Student: The target is the ribonuclease P protein component from a Flavobacteriales bacterium.

Target sequence: MATFRKHEHLCRRLLIQEVFTTGRAVHDHPFKLVGKKLALPTVAPAQVAFSVPKRGMKRAVDRNRIKRLMREAYRQNKPNLYERLGTEGLQYAWLLIYQGKAGITYSEVEQKISRSLDRWMKEHG

Starting minibinder: MTFAEFEQEVRQAAEYMEESDPANAGLLKSLADRVGQSGLSEAEKDDLRRQTAEVFFDFFDVDPLNQ

This is the structural model for those sequences.
């Protein structure tokens, strides 16, 4: 069953900044996925954070809707993703950034997130 | 992370923001210049860390996740 638990959430500010500044990126407008292999403070094989920058979406209700869509799409993709993660002792951290408009559908979010994770694993995984 | 490494982190963040938020990118560049100055007290360093974090996390609006 697909889940998304607290220990899978990338919530430490220093780690989020490190992923953003030194990670490897995949671009699939309106999404940018930045990720890095590193040691995490938990046993989870991966952690992810979701971002909808205020610059492109002023209303919090709209930003929160998009974050919920991204979270759900990640949760649904997670079983397939977890089968592909490396076993070599390092873990994965991702920052998923949405830079588009408020009207995106769940179908589009799911498709783009699935493709972005697939590409990131093929190119940097 | 050393304070010199912090300067590089701030400049990389500014570079990332440049196309989507040139105003905040400019602010981060100005903060990076201040981070690179010599003779900063520990209080000044802490204040620069705080100012930089405010710009960074204001831009990104990261979901802290409520389960």
């Amino acid at each position: 069953m697909a889940t998304f638990r607290k220990h899978e959430h990338l919530c430490r500010r220093l780690l989020i900044q490190e992923v953003f500044t030194t990670g490897r990126a995949v671009h699939d407008h309106p999404f940018k996925l930045v990720g890095k292999k590193l040691a995490l403070p938990t046993v989870a094989p991966a952690q992810v954070a979701f971002s909808v920058p205020k610059r492109g979406m002023k209303r919090a209700v709209d930003r929160n809707r998009i974050k919920r869509l991204m979270r759900e799409a990640y949760r649904q993709n997670k079983p397939n993703l977890y089968e592909r993660l490396g076993t070599e002792g390092l873990q994965y951290a991702w920052l998923l950034i949405y830079q588009g408009k408020a009207g995106i559908t769940y179908s589009e979010v799911e498709q783009k997130i699935s493709r972005s994770l697939d590409r990131w694993m093929k190119e940097h995984g | 992370m050393t304070f010199a490494e912090f300067e590089q982190e701030v400049r990389q963040a500014a570079e990332y923001m440049e196309e989507s938020d040139p105003a905040n990118a400019g602010l981060l560049k100005s903060l990076a210049d201040r981070v690179g100055q010599s003779g900063l007290s520990e209080a000044e360093k802490d204040d620069l860390r705080r100012q930089t974090a405010e710009v960074f996390f204001d831009f990104f609006d990261v979901d802290p996740l409520n389960q």

Tutor: However plausible, the structures and binding effects here are computed, not measured.

Student: What does D21N do in the binder's loop?

Tutor: It is predicted to destabilize the complex. Asparagine removes a negative charge, but neither this mutant nor the starting design has a reliable placement on the target, so contacts cannot explain the result.

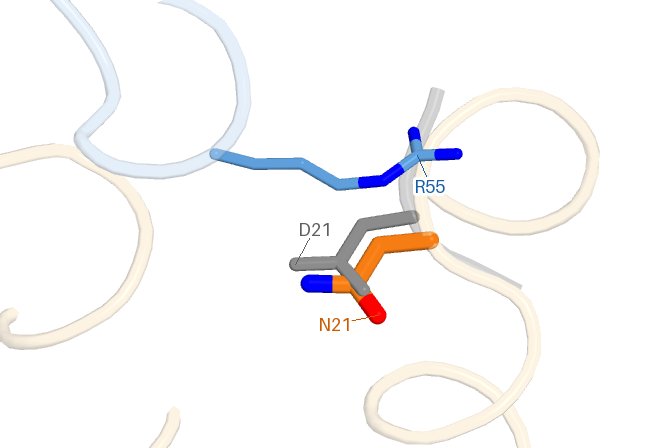
D21N near target R55, with the old side chain gray, the new one orange and target residues blue. Only one of the repeated predictions is pictured each time, with dashes for its possible hydrogen bonds; the text goes by what most predictions agree on, which may be fewer bonds.

Student: And D61S, in the binder's strand?

Tutor: It comes out behind in the prediction. A carboxylate gives way to a small hydroxyl group, and the binding arrangement remains too uncertain to interpret.

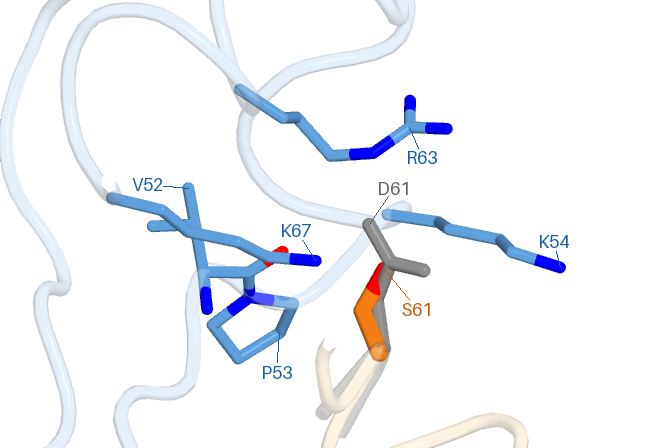
D61S with target V52, P53, K54, R63 and K67.

Student: What about F60G next door?

Tutor: Predicted binding is reduced, so the starting design stays the baseline. Glycine removes an aromatic ring and may loosen the strand, though there are no trustworthy contacts to compare.

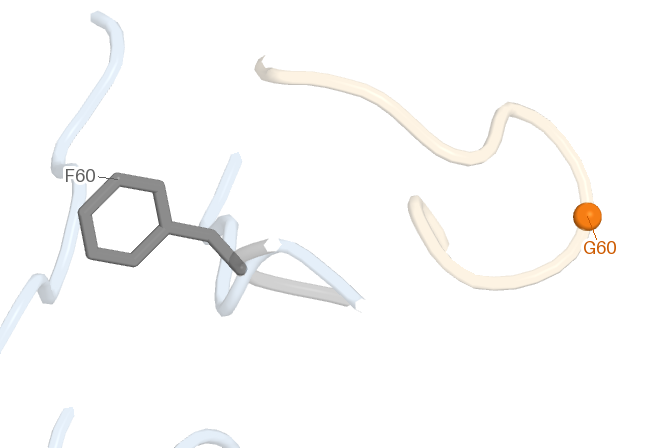
The binder's F60G substitution.

Student: What if the loop takes D21K?

Tutor: Predicted binding is greatly improved, and this becomes the baseline. The binder now adopts a well-defined position, with its K21 against target R55. Both are positive, so this is no salt bridge. Merely removing the acid seems insufficient, given D21N; lysine's long hydrocarbon stem may supply useful packing.

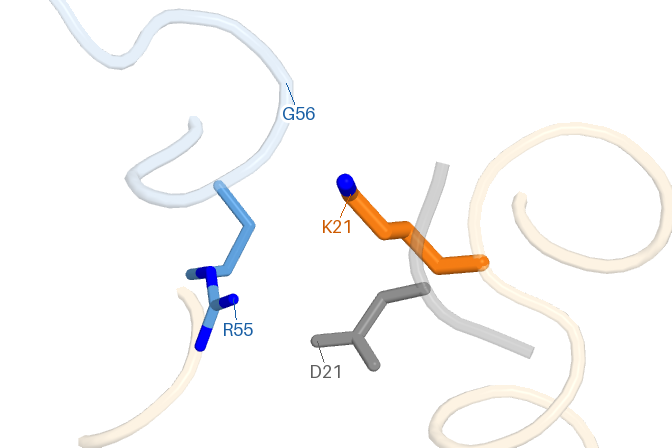
D21K beside target R55 and G56.

Student: How does D46E fare in the binder's third helix?

Tutor: It is expected to help and is carried forward. D46 has no consistent partner, whereas the longer glutamate just grazes target Q17. Elsewhere, binder D58 switches its backbone hydrogen bond from target K54 to R55, and binder F59 gains packing against target P53 and a backbone bond with R55. Binder D61 loses its salt bridge to target R63. The benefit may owe more to this rearrangement than to the glancing contact.

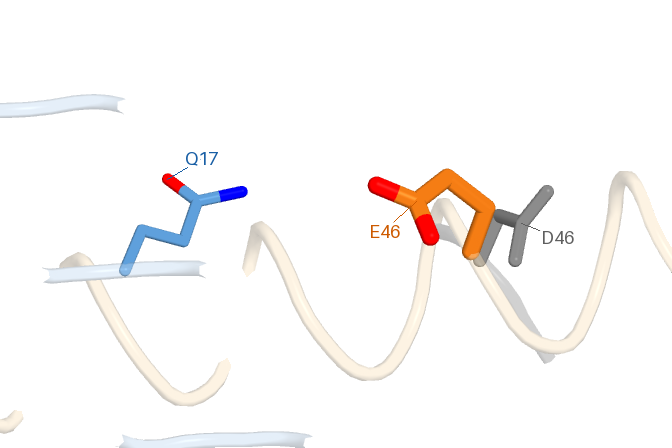
D46E beside target Q17.

Student: What happens with P64M, in the binder's tail?

Tutor: The modelled interaction gets much weaker. Proline rests against target H9, while the methionine mutant has no dependable placement. Proline's ring restricts the backbone, which may hold the tail in a shape that fits.

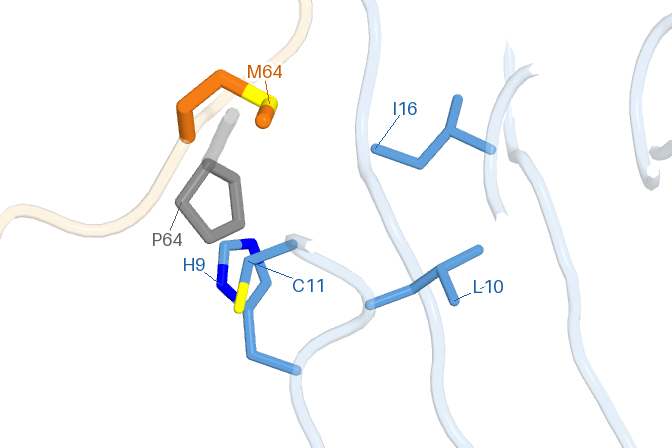
P64M with target H9, L10, C11 and I16.

Student: And K29L, in the binder's second helix?

Tutor: It comes out far behind in the prediction. K29 has no persistent target contact, yet leucine leaves the binding arrangement unresolved. The contacts do not explain this.

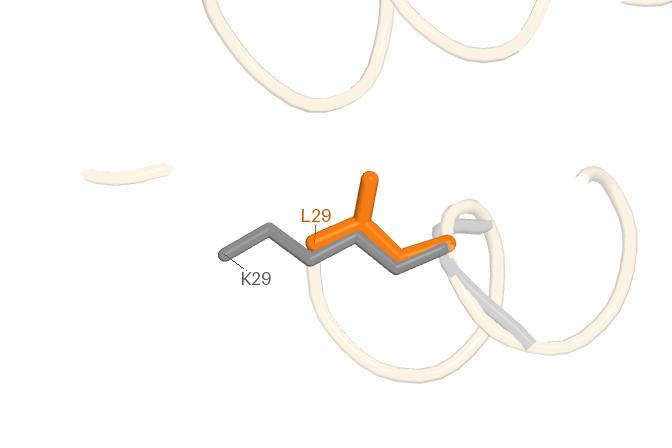
The binder's K29L substitution.

Student: What about E9L in the first helix?

Tutor: It is predicted to destabilize the complex severely. Binder E9 hydrogen-bonds to target H27 and forms a salt bridge with target K32. Leucine's side chain can do neither, which probably explains why the binder no longer settles into place.

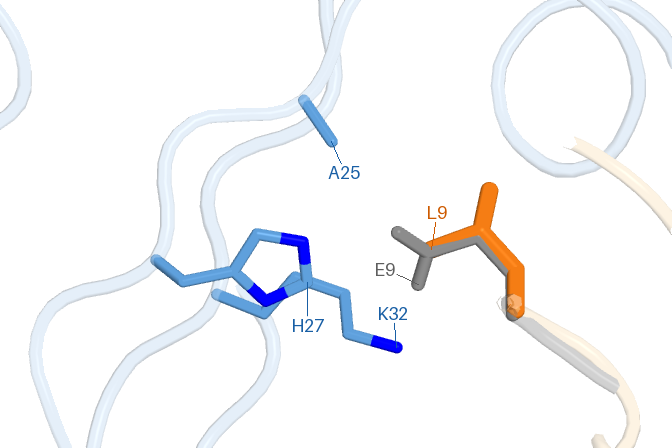
E9L with target A25, H27 and K32.

Student: How does F57I do in the third helix?

Tutor: Predicted binding is sharply reduced. The ring lies against target R13, I16 and Q17, and with isoleucine the fit becomes uncertain. Although still hydrophobic, the shorter, branched side chain probably cannot cover that helical surface.

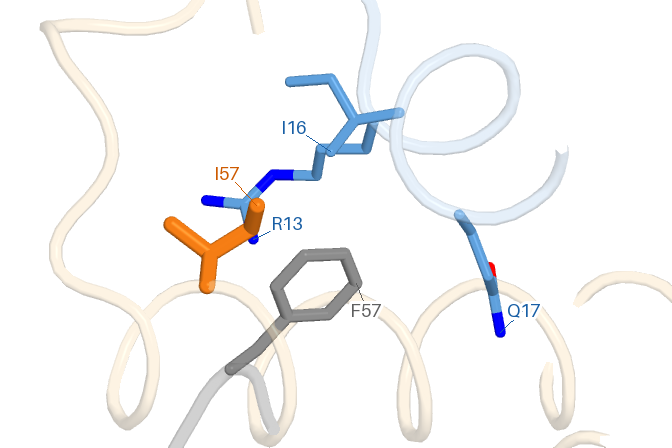
F57I with target R13, I16 and Q17.

Student: And F60V, back in the strand?

Tutor: It is expected to hurt badly. In the baseline, binder F60 spans target S51, V52, P53, I97 and Q99. Valine generally suits strands, but this mutant lacks a credible binding position, suggesting that the ring's reach matters here.

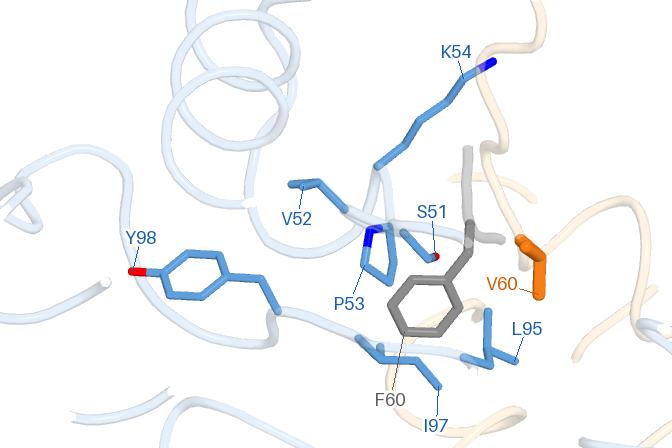
F60V with nearby target residues, including S51, V52, P53 and I97.

Student: What does N66G do in the tail?

Tutor: It makes the modelled interaction far weaker. Binder N66 nestles against target C11, and their backbones share a hydrogen bond. Glycine could keep that bond in principle, but no clear arrangement emerges, perhaps because it removes packing and adds flexibility.

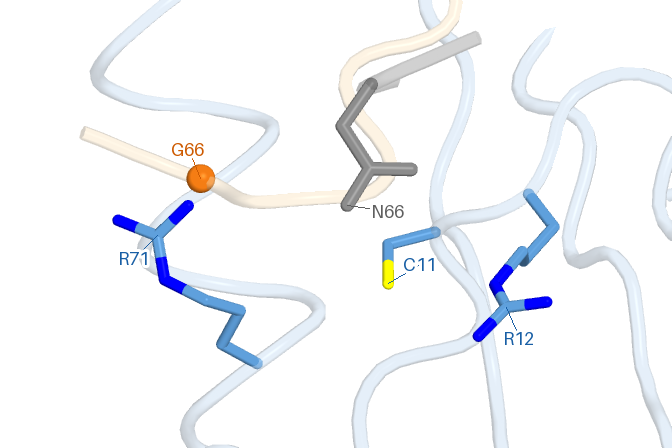
N66G with target C11, R12 and R71.

Student: What about Y16T in the first helix?

Tutor: That mutant falls far behind in the prediction. Binder Y16 leans on target Q99, and with threonine the binder's position becomes doubtful. Threonine is shorter and less suited to helices, and either could contribute.

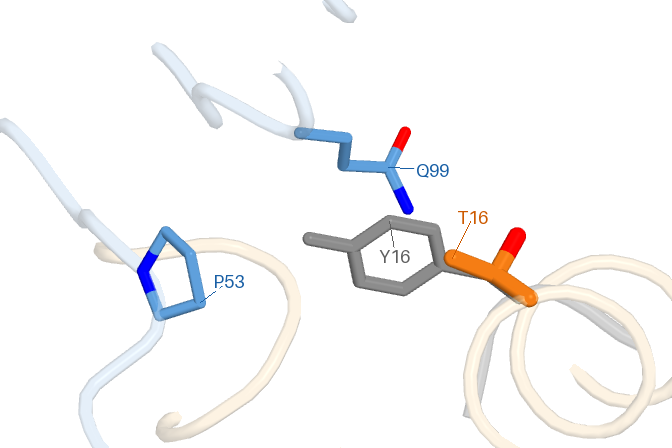
Y16T with target P53 and Q99.

Student: And Y16N at the same position?

Tutor: Predicted binding is again greatly reduced, with no reliable placement. Asparagine could hydrogen-bond to a glutamine, but both substitutions suggest that a small polar group cannot replace tyrosine's broad ring against target Q99.

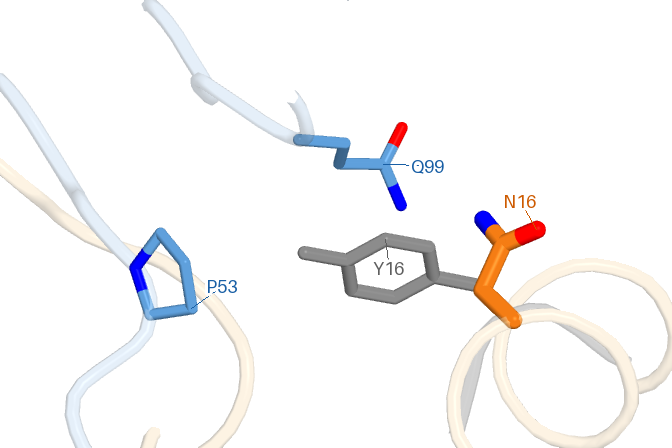
Y16N with target P53 and Q99.

Student: How does E54Q fare in the third helix?

Tutor: It is predicted to destabilize the complex markedly. Binder E54 only brushes target R13, yet the similarly sized, neutral glutamine leaves the complex poorly defined. Charge attraction acts beyond close contact, so losing it is a plausible cause.

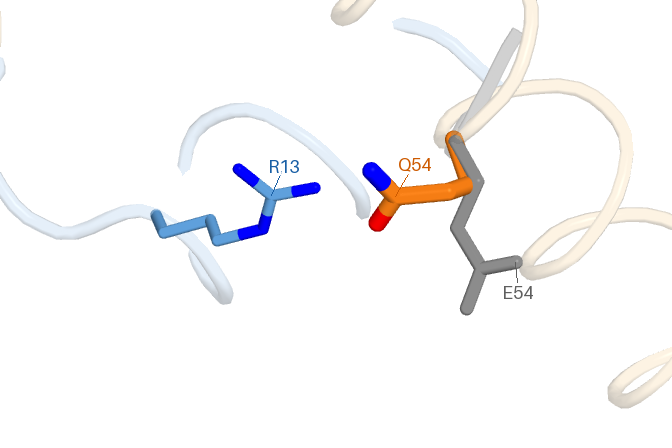
E54Q beside target R13.

Student: And F56N in that helix?

Tutor: It is expected to hurt a great deal. Binder F56 sits on a hydrophobic patch formed by target F20, L95 and I97. Small, polar asparagine is presumably a poor match for it, and the mutant finds no convincing fit.

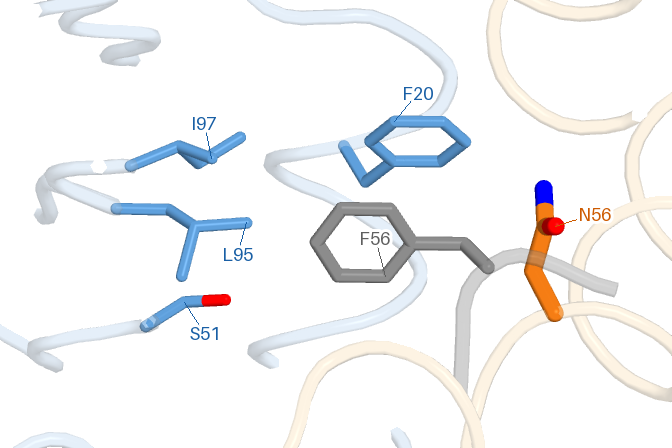
F56N with target F20, S51, L95 and I97.

Student: What does F6L do in the first helix?

Tutor: It is predicted to stabilize the complex and joins the baseline. Binder F6 contacts target T21, whereas leucine reaches both F20 and T21. Binder M1 gives up its packing and backbone bond with target T22, gaining backbone bonds with target F20 and T21 and packing against F20. Binder E9 loses its hydrogen bond to target H27. The smaller side chain may let the start of the helix sit more snugly.

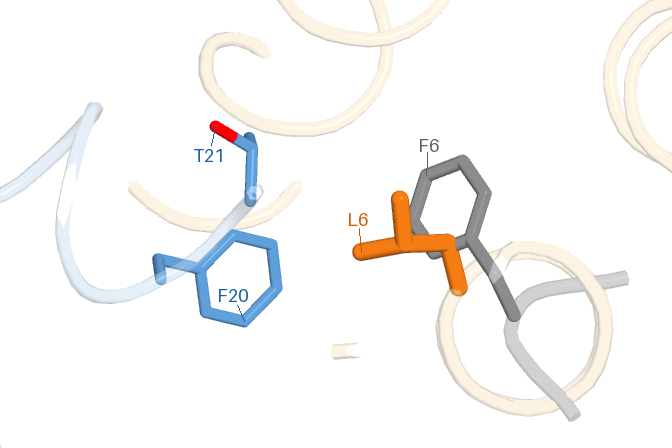
F6L with target F20 and T21.

Student: Which design is best overall?

Tutor: The one carrying F6L, D21K and D46E, which comes out far ahead of the start in the prediction.

Its sequence: MTFAELEQEVRQAAEYMEESKPANAGLLKSLADRVGQSGLSEAEKEDLRRQTAEVFFDFFDVDPLNQ

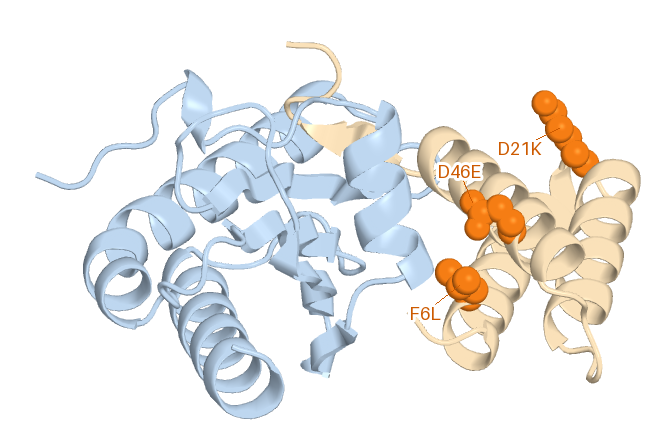
The whole final complex, with the target pale blue, the binder pale orange and the side chains changed by F6L, D21K and D46E as orange spheres.

Student: So what does this target want from a binder?

Tutor: The predictions favor an aromatic core: binder F56 on the target's F20, L95 and I97 patch, F57 against target R13 and I16, and F60 across target S51 to P53. Smaller replacements at these positions are expected to hurt, as they are at binder Y16, although its contact does not persist in the final model. At binder position 6, leucine is preferred to phenylalanine.

Around that core, they favor acids facing the target's basic residues. In the final model, binder E9 pairs with target K32, E54 with target R13, D58 with target R55, D61 with target R63 and K67, and D63 with target R71. Binder position 21 is an exception, preferring lysine to aspartate or asparagine despite the like charge of target R55.

Backbone hydrogen bonds secure both ends of the modelled binder, through M1 at one end and F59, D61, D63 and N66 at the other. The predictions argue against loosening the tail at P64 or N66, neutralizing E9 or E54, or assuming that a binder residue without steady contacts, such as K29, is free to change.